The binder covers a mostly helical surface on the core-binding domain of the tyrosine recombinase XerC from Pediococcus pentosaceus. Arginines are scattered across this surface, among exposed aliphatic and aromatic side chains.

Target sequence: MELISLFKQYLTVERQYSEKTVTAYLEDIDAFQKFLTDTGDKTDLLLVDRFDVNVYMSYLFDRHLARTSISRKVSALRSFYRFLV

Starting antibody Fv: VH: EVQLVESGGGLVQPGGSLRLSCAASGFKQSDDEWNWVRQAPGKGLEWVGEIGDPEDGHTTHYAESVKGRFTISRDDSKNSLYLQMNSLKTEDTAVYYCAREPDDLFWYWEEEEGKAPWGQGTTVTVSS VL: DIVMTQTPLSLSVTPGQPASISCKSSQSLSLPAFGFDLNWVLQKPGQSPQRLIYEVQNRASGVPDRFSGSGSGTDFTLKISRVEAEDVGVYYCMQDLFLMTFGQGTKLEIK

Predicted structure:
């Protein structure tokens, strides 16, 4: 089973988040994965470190996303890596 | 100056209800999670529950000891957090604090946006 | 739930001497890509809790440099290099990786 599918199941079943929140978090993970692929050759989310996250946040900031929008995207990432524990 | 002020505590009989408030001032209510934490007389700190920001639908989670009896809500236009307590028990006697956890960006960017200290607390006594 | 266990639960220290408090978690507090979610909180007598250390080793604003944190995985330590009278209170370790939980508290007193 793909990690993303397991994450969706975790959010829905264990955390019982709303469908809107689950959808938003999955979109944020997809966007992060696309960023990693487009700017490097790292395709395995399990190999991500703090440097990768910091680079992504800087990228989002450079694109002029509001701080609150960046915070939500970081919250989705934290939730994903929390799920992997 | 960032402040959190709890209010609404008092003496109530078992089975009764109270509504606690936490008013925030001196900072923007944005992507922060808010928590209720309590401390029974002579005991340690115990988490009561949390409520998320508007972007995740104000998702709430509760300690098992209060689940089904307590409801957390927030009103972002008033910078306020609420705890509705129903079916109160003597073991709910405690000082109740609200606490705001800074989002991860605060620590990363080292911004001066307020570090919310814990409030002074409001005392709830459940006794017959 | 993640159980947080502090030792000792009570500590009596002569002013100027070091103090050390241990916190052990029932499971790793590692958050991949983000670090360890272990925090320290101080509650001085008659006061509400205040932030002391976040993410293992980072001092909150206004916290003196005699306070330091260390650790990883499941084992964490708070150290006070030279205890002062104002350091009296109850110290709690706390995690917010999952649903927030606290250690039992360590009461620090002056001899």
């Amino acid at each position: 089973m793909e990690l993303i599918s397991l994450f969706k199941q975790y959010l829905t079943v264990e955390r019982q988040y709303s469908e809107k929140t689950v959808t938003a978090y999955l979109e944020d993970i997809d966007a992060f994965q696309k960023f990693l692929t487009d700017t490097g050759d790292k395709t395995d989310l399990l190999l991500v470190d703090r440097f990768d996250v910091n680079v992504y946040m800087s990228y989002l900031f450079d694109r002029h996303l509001a701080r609150t929008s960046i915070s939500r995207k970081v919250s989705a990432l934290r939730s994903f890596y929390r799920f992997l524990v | 100056e960032v402040q959190l002020v709890e209010s609404g505590g008092g003496l109530v009989q078992p089975g009764g209800s109270l509504r606690l408030s936490c008013a925030a001032s001196g900072f923007k209510q944005s992507d922060d999670e808010w928590n209720w934490v309590r401390q029974a007389p002579g005991k340690g700190l115990e988490w009561v529950g949390e409520i998320g920001d508007p972007e995740d639908g104000h998702t709430t989670h509760y300690a098992e000891s209060v689940k089904g009896r307590f409801t957390i809500s927030r009103d972002d236009s008033k910078n306020s957090l609420y705890l509705q307590m129903n079916s109160l028990k003597t073991e709910d006697t405690a000082v109740y604090y609200c606490a705001r956890e800074p989002d991860d960006l605060f620590w990363y960017w080292e911004e001066e946006e307020g570090k919310a200290p814990w409030g002074q607390g409001t005392t709830v006594t459940v006794s017959s | 739930d993640i159980v947080m266990t502090q030792t000792p639960l009570s500590l009596s220290v002569t002013p100027g001497q070091p103090a050390s408090i241990s916190c052990k978690s029932s499971q790793s507090l590692s958050l991949p890509a983000f670090g360890f979610d272990l925090n320290w909180v101080l509650q001085k007598p008659g006061q509400s809790p205040q932030r002391l250390i976040y993410e293992v080793q980072n001092r909150a604003s206004g916290v003196p440099d005699r306070f330091s944190g260390s650790g990883s995985g499941t084992d964490f330590t708070l150290k006070i290099s030279r205890v002062e009278a104002e350091d009296v209170g109850v110290y709690y370790c706390m995690q917010d990786l999952f649903l927030m939980t606290f250690g039992q508290g360590t009461k620090l007193e002056i001899k």

All structures and binding outcomes here were predicted computationally, and none was measured. Binder residues carry VH or VL and are numbered sequentially along each chain; residues without a prefix belong to the target.

In the starting model, CDR-L1 lay against V48, V53, L77 and Y81, CDR-H3 reached across M57, I70 and V74, and CDR-H2 met R72. This design served as the first reference, the running best on which a variant was built and against which it was judged.

## Variant 1

VH E55Y + VH E111G was predicted to be neutral and was not kept. In CDR-H2, VH E55 had rested on R72, whereas the tyrosine also reached Y25 and S71 and hydrogen-bonded to the T68 backbone. The glycine removed a CDR-H3 salt bridge to R67. The pose shifted, and gains and losses may have cancelled.

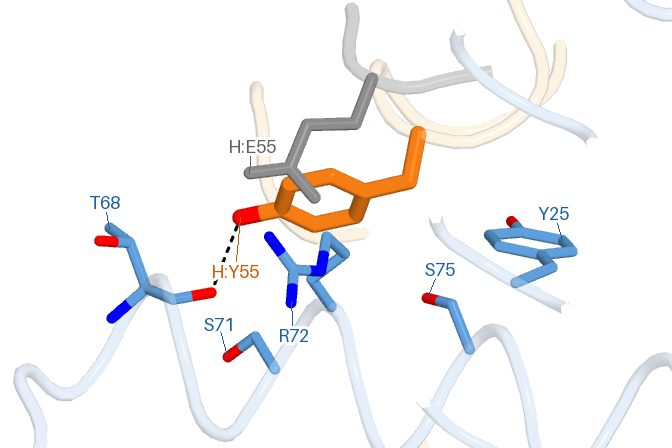
VH E55Y near Y25, S71 and R72, with the old binder superposed on the new pose (old side chain gray, new orange, target residues blue). Throughout, dashed lines are the polar contacts of just the one model drawn; some don't hold up in repeat predictions, and the text doesn't count them.

## Variant 2

VH D31T + VL A33S + VL G35S + VL F98W ranked far worse. VL A33 had nestled against V48, D49 and Y81, and VL F98 against V85, while the other two positions only grazed the target. The variant could not be placed reliably. A hydroxyl or a larger ring may have disturbed the packing, but no single replacement could be blamed.

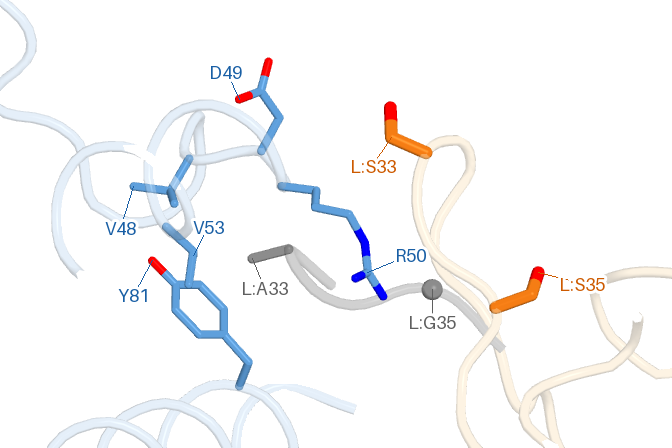
VL A33S + VL G35S, superposed on the reference pose, near V48, D49, R50 and Y81.

## Variant 3

VH D104Y + VH W109V, both in CDR-H3, left the modelled interaction about as strong as before. The aspartate had touched V74 and paired with R78, but the tyrosine found no stable partner. The valine packed against F61, where the tryptophan had only brushed M57. Either the salt bridge mattered little or the valine made up for it.

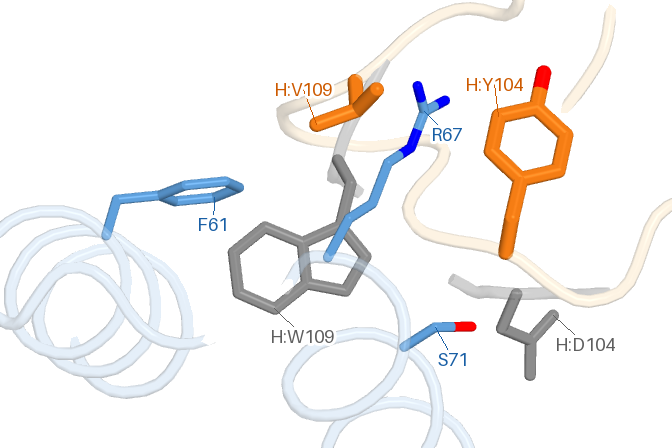
VH D104Y + VH W109V with F61, R67 and S71, the old binder superposed on the new pose.

## Variant 4

VL P32I was predicted to be deleterious. This CDR-L1 proline had lain against Y81 and V85, and without it the binding orientation became uncertain. Isoleucine is also hydrophobic, so the ring's shape or its restraint on the backbone was probably what counted.

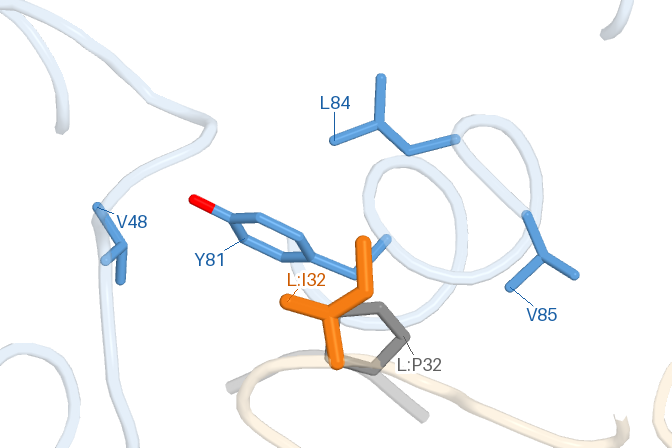
VL P32I beside V48, Y81, L84 and V85.

## Variant 5

The predicted effect of VH E55D + VH D56T + VH L105Q + VL L31V was negative. VH L105 had covered M57, I70 and S71, and VL L31 had lain along R78, Y81 and R82. VH E55 had contacted R72, with VH D56 just reaching T21. Making one leucine polar and shortening the other plausibly cost packing, though there was no dependable pose to confirm it.

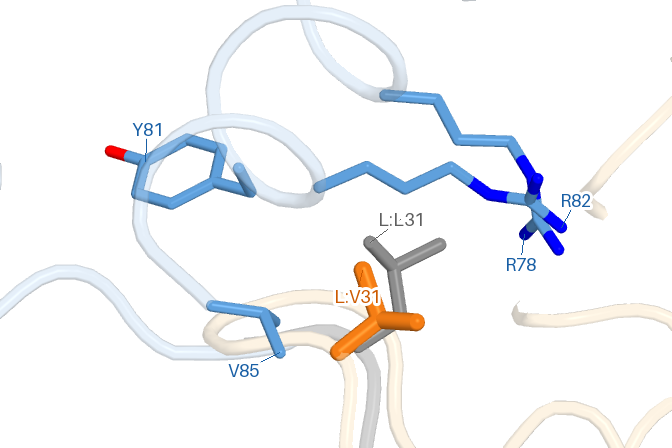
VL L31V beside R78, Y81 and R82.

## Variant 6

VH D104Y + VL D96I ranked level with the reference, which stayed in place. The tyrosine gave up the salt bridge and only skimmed R50 and R78, while the CDR-L3 isoleucine lost a marginal contact with R82. VH F106 gained packing on M57 and V74 as VH L105 left I70 and S71. Again the VH D104 salt bridge looked dispensable.

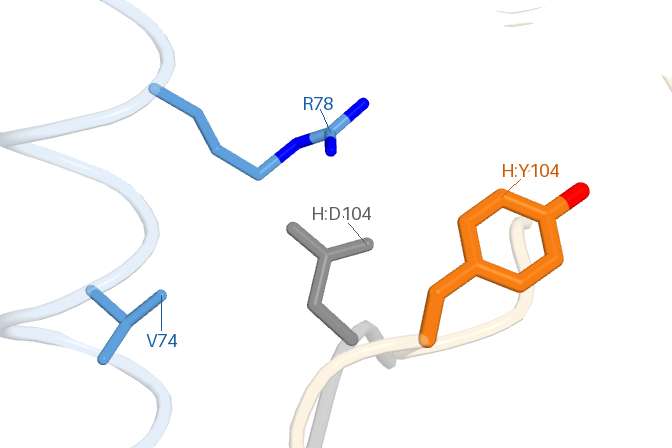
VH D104Y near V74 and R78.

## Variant 7

VH E111R made no appreciable difference to predicted binding and was set aside. The charge reversal broke the salt bridge to R67 and put an arginine close to R50, and two CDR-H3 hydrogen bonds disappeared. These contacts would suggest a penalty and did not explain the tolerance.

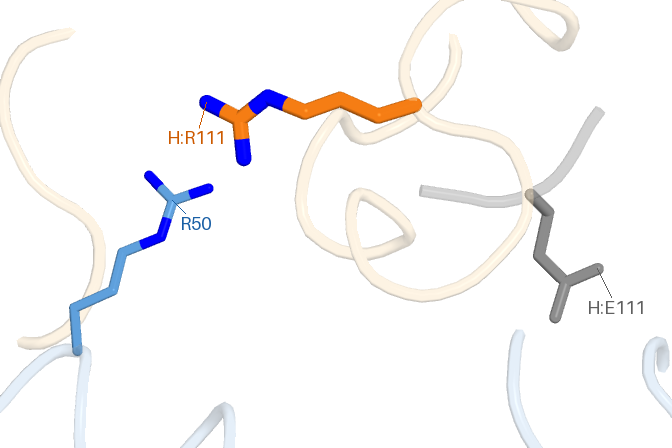
VH E111R near R50, with the old binder superposed on the new pose.

## Variant 8

VH Y108E + VL A33G was expected to be a weaker binder. The tyrosine had packed against N54 and M57 and bonded to the N54 backbone, and the alanine had fitted against V48, D49 and Y81. Both replacements removed nonpolar surface, but their effects could not be separated, and no reliable pose emerged.

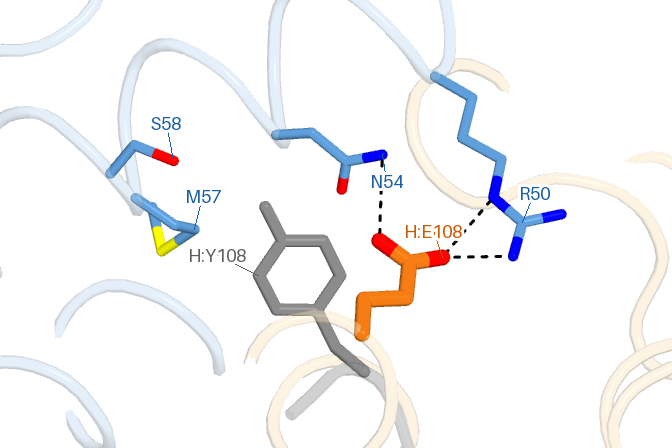
VH Y108E near R50, N54, M57 and S58.

## Variant 9

With VH E111W + VL L31Q + VL A33K + VL G35Q, the modelled interaction got much weaker. The new contacts could not be trusted, but the old ones suggested a cause. VL L31 and VL A33 had flanked Y81, and both became polar, with a long cationic lysine now close to where R50 lay. The acid that had paired with R67 was also gone, although that loss had been tolerated before.

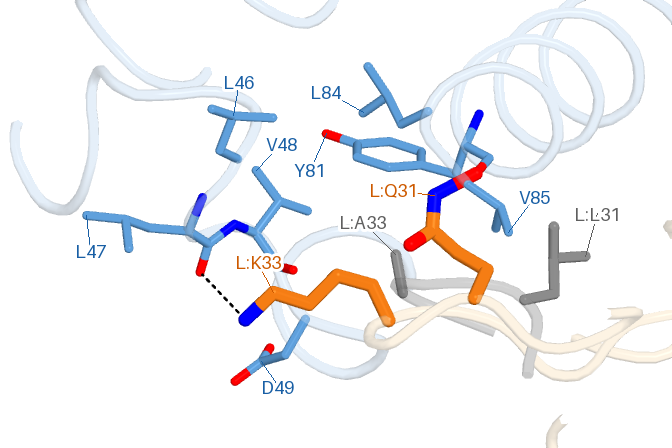
VL A33K + VL L31Q near V48, D49, Y81 and V85.

## Variant 10

VH G52E was predicted to be beneficial and became the reference. The CDR-H2 glycine had made no persistent contact. Glutamate formed a salt bridge with R15 and both packed against and hydrogen-bonded to Y17, while neighbouring loop residues gained contacts with K20, T21 and A24. A carboxylate suits an arginine beside a tyrosine, and it probably anchored the loop there.

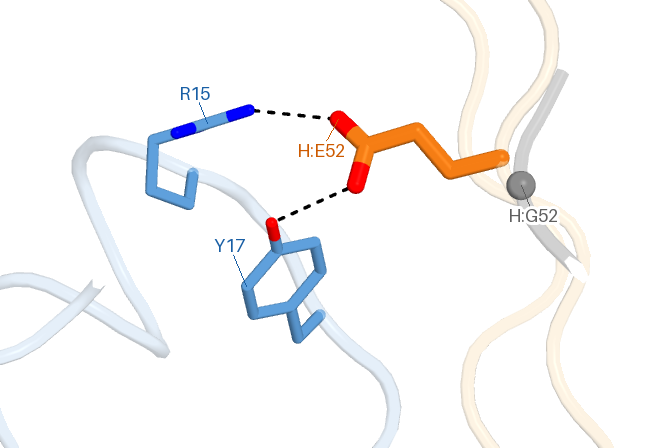
VH G52E with R15 and Y17.

## Variant 11

VL L31Q + VL P32M + VL A33H + VL F34R had a strongly negative predicted effect. All four original residues had touched Y81, and VL F34 had also lain against V53, L77 and R78. The variant had no well-defined pose. Arginine seemed a poor match for a hydrophobic patch bordered by R50 and R78, but any of the four replacements could have contributed.

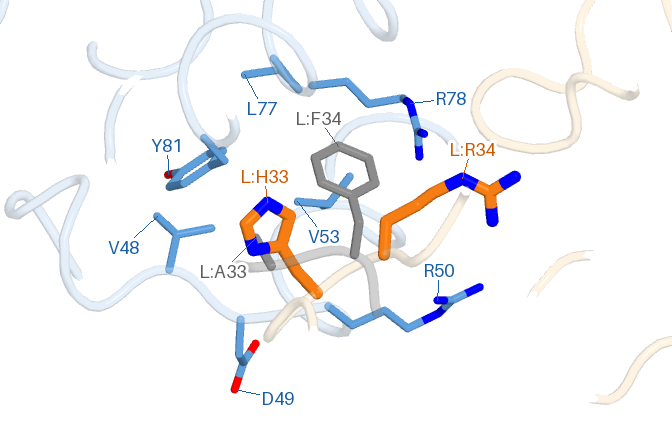
VL F34R + VL A33H, superposed on the reference pose, near R50, V53, L77, R78 and Y81.

## Variant 12

VL P32I + VL E55W ranked worse. The isoleucine kept Y81 but exchanged V85 for L46. In CDR-L2, the glutamate had been in light contact with R50 and R78, and the tryptophan merely grazed R50. The result agreed with variant 4, though losing an acid near two arginines may have added to it.

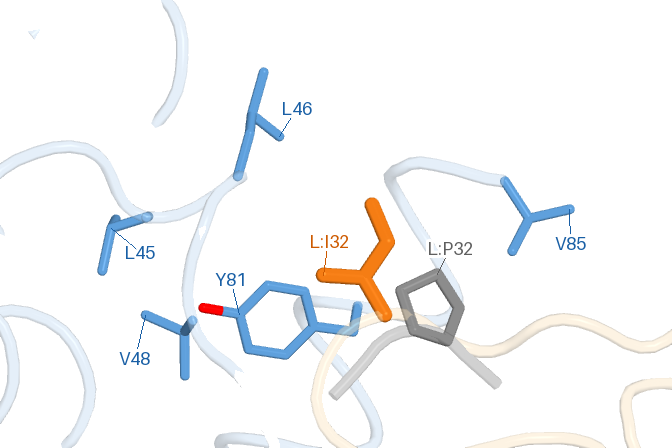
VL P32I with L46, Y81 and V85.

## Variant 13

VL A33G on its own weakened the modelled interaction. The alanine's packing against V48, D49 and Y81 gave way to glancing contacts, and VL P32 came off V85. One methyl group seemed to matter, either by filling space or by keeping the loop less flexible than glycine would.

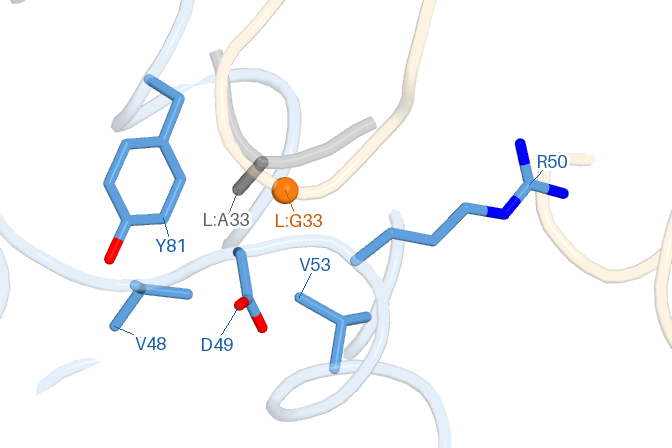
VL A33G near V48, D49, V53 and Y81.

## Variant 14

For VH E110F + VL A60D the predicted effect was positive, and both replacements were carried forward. In the reference, VH E110 of CDR-H3 had formed a salt bridge with R67; the phenylalanine instead packed against R67 and I70. Elsewhere, VH D53 gained contacts with Y17, S18 and T21, while VH D103 and VH D104 lost some of theirs. VL position 60 had no stable contact before or after. The ring, which could use arginine's aliphatic stem as a surface, was thus the likelier cause, but it was not tested alone.

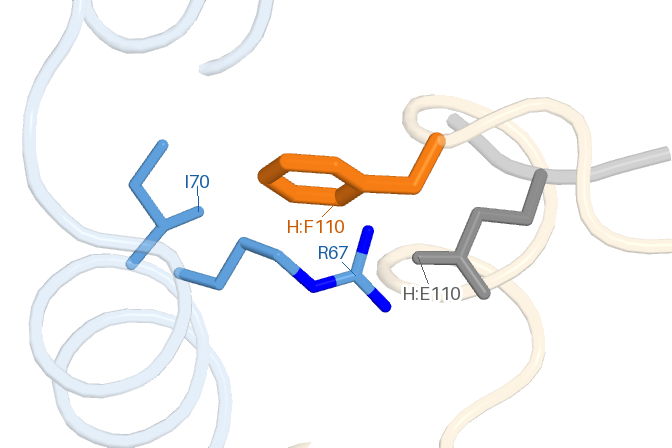
VH E110F with R67 and I70, the old binder superposed on the new pose.

## Variant 15

VH E55Y + VH D56A + VH G57D + VH F106L ranked better and became the reference. CDR-H2 changed partners: VH E55 had lain on K20, T21 and A24, whereas the tyrosine packed against S71, R72 and S75 and bonded through its backbone to Y25. VH A56 rested on Y17, and VH D57, replacing a glycine with no regular partner, took over hydrogen bonding to S18 from VH D56 and added T21. In CDR-H3, the leucine kept I70 and S71 and traded R67 for V74.

VH D31 also gained a salt bridge to R67, while VH E50 lost one to R15. VH E55Y had been part of a neutral pair in variant 1, so the gain could be assigned only to the combination.

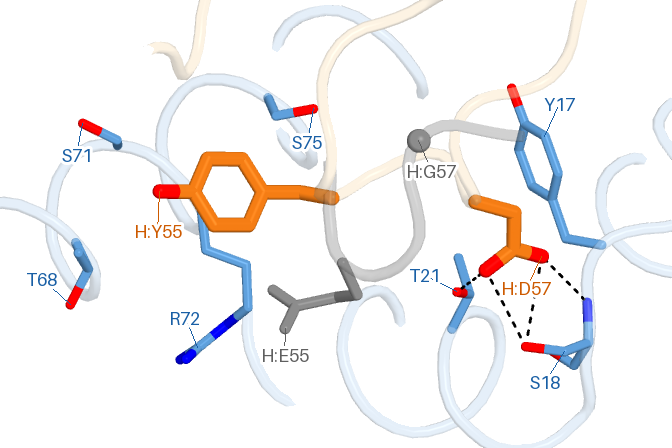
VH E55Y + VH G57D with Y17, S18, T21, S71, R72 and S75, the old binder superposed on the new pose.

## The final design

The best design overall was variant 15: VH: EVQLVESGGGLVQPGGSLRLSCAASGFKQSDDEWNWVRQAPGKGLEWVGEIEDPYADHTTHYAESVKGRFTISRDDSKNSLYLQMNSLKTEDTAVYYCAREPDDLLWYWFEEEGKAPWGQGTTVTVSS VL: DIVMTQTPLSLSVTPGQPASISCKSSQSLSLPAFGFDLNWVLQKPGQSPQRLIYEVQNRDSGVPDRFSGSGSGTDFTLKISRVEAEDVGVYYCMQDLFLMTFGQGTKLEIK

It carried VH G52E + VH E55Y + VH D56A + VH G57D + VH F106L + VH E110F + VL A60D. It ranked far better than the start, and its interface was predicted with moderate confidence.

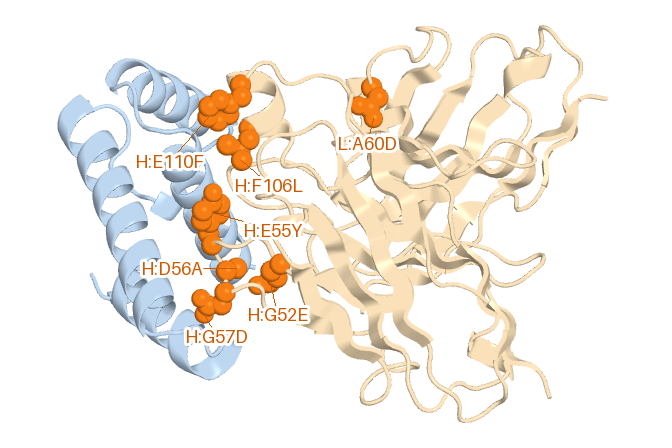
The final complex, with the target pale blue, the binder pale orange and side chains that differ from the start as orange spheres.

## What the target wanted

The predictions favored an intact nonpolar CDR-L1 around Y81: leucine at VL 31, proline at VL 32, alanine at VL 33 and phenylalanine at VL 34, against V53 and L77. Only the proline and alanine were tested singly, but every variant that altered this stretch ranked worse.

In CDR-H2 they favored acids with specific partners, most clearly VH E52 at R15 and Y17. VH D57 at S18 and T21, and an aromatic VH Y55 against R72, were supported as part of a combination. In CDR-H3, the preferred model spread hydrophobic VH L105, VH L106, VH W109 and VH F110 over M57, F61, I70 and V74.

Despite the many arginines, salt bridges were an unreliable guide, since variants lacking those of VH D104, VH E110 or VH E111 could rank as well or better. The changes to avoid, by these predictions, were those that loosened the CDR-L1 tip, trimmed its packing or put polar and cationic side chains into it.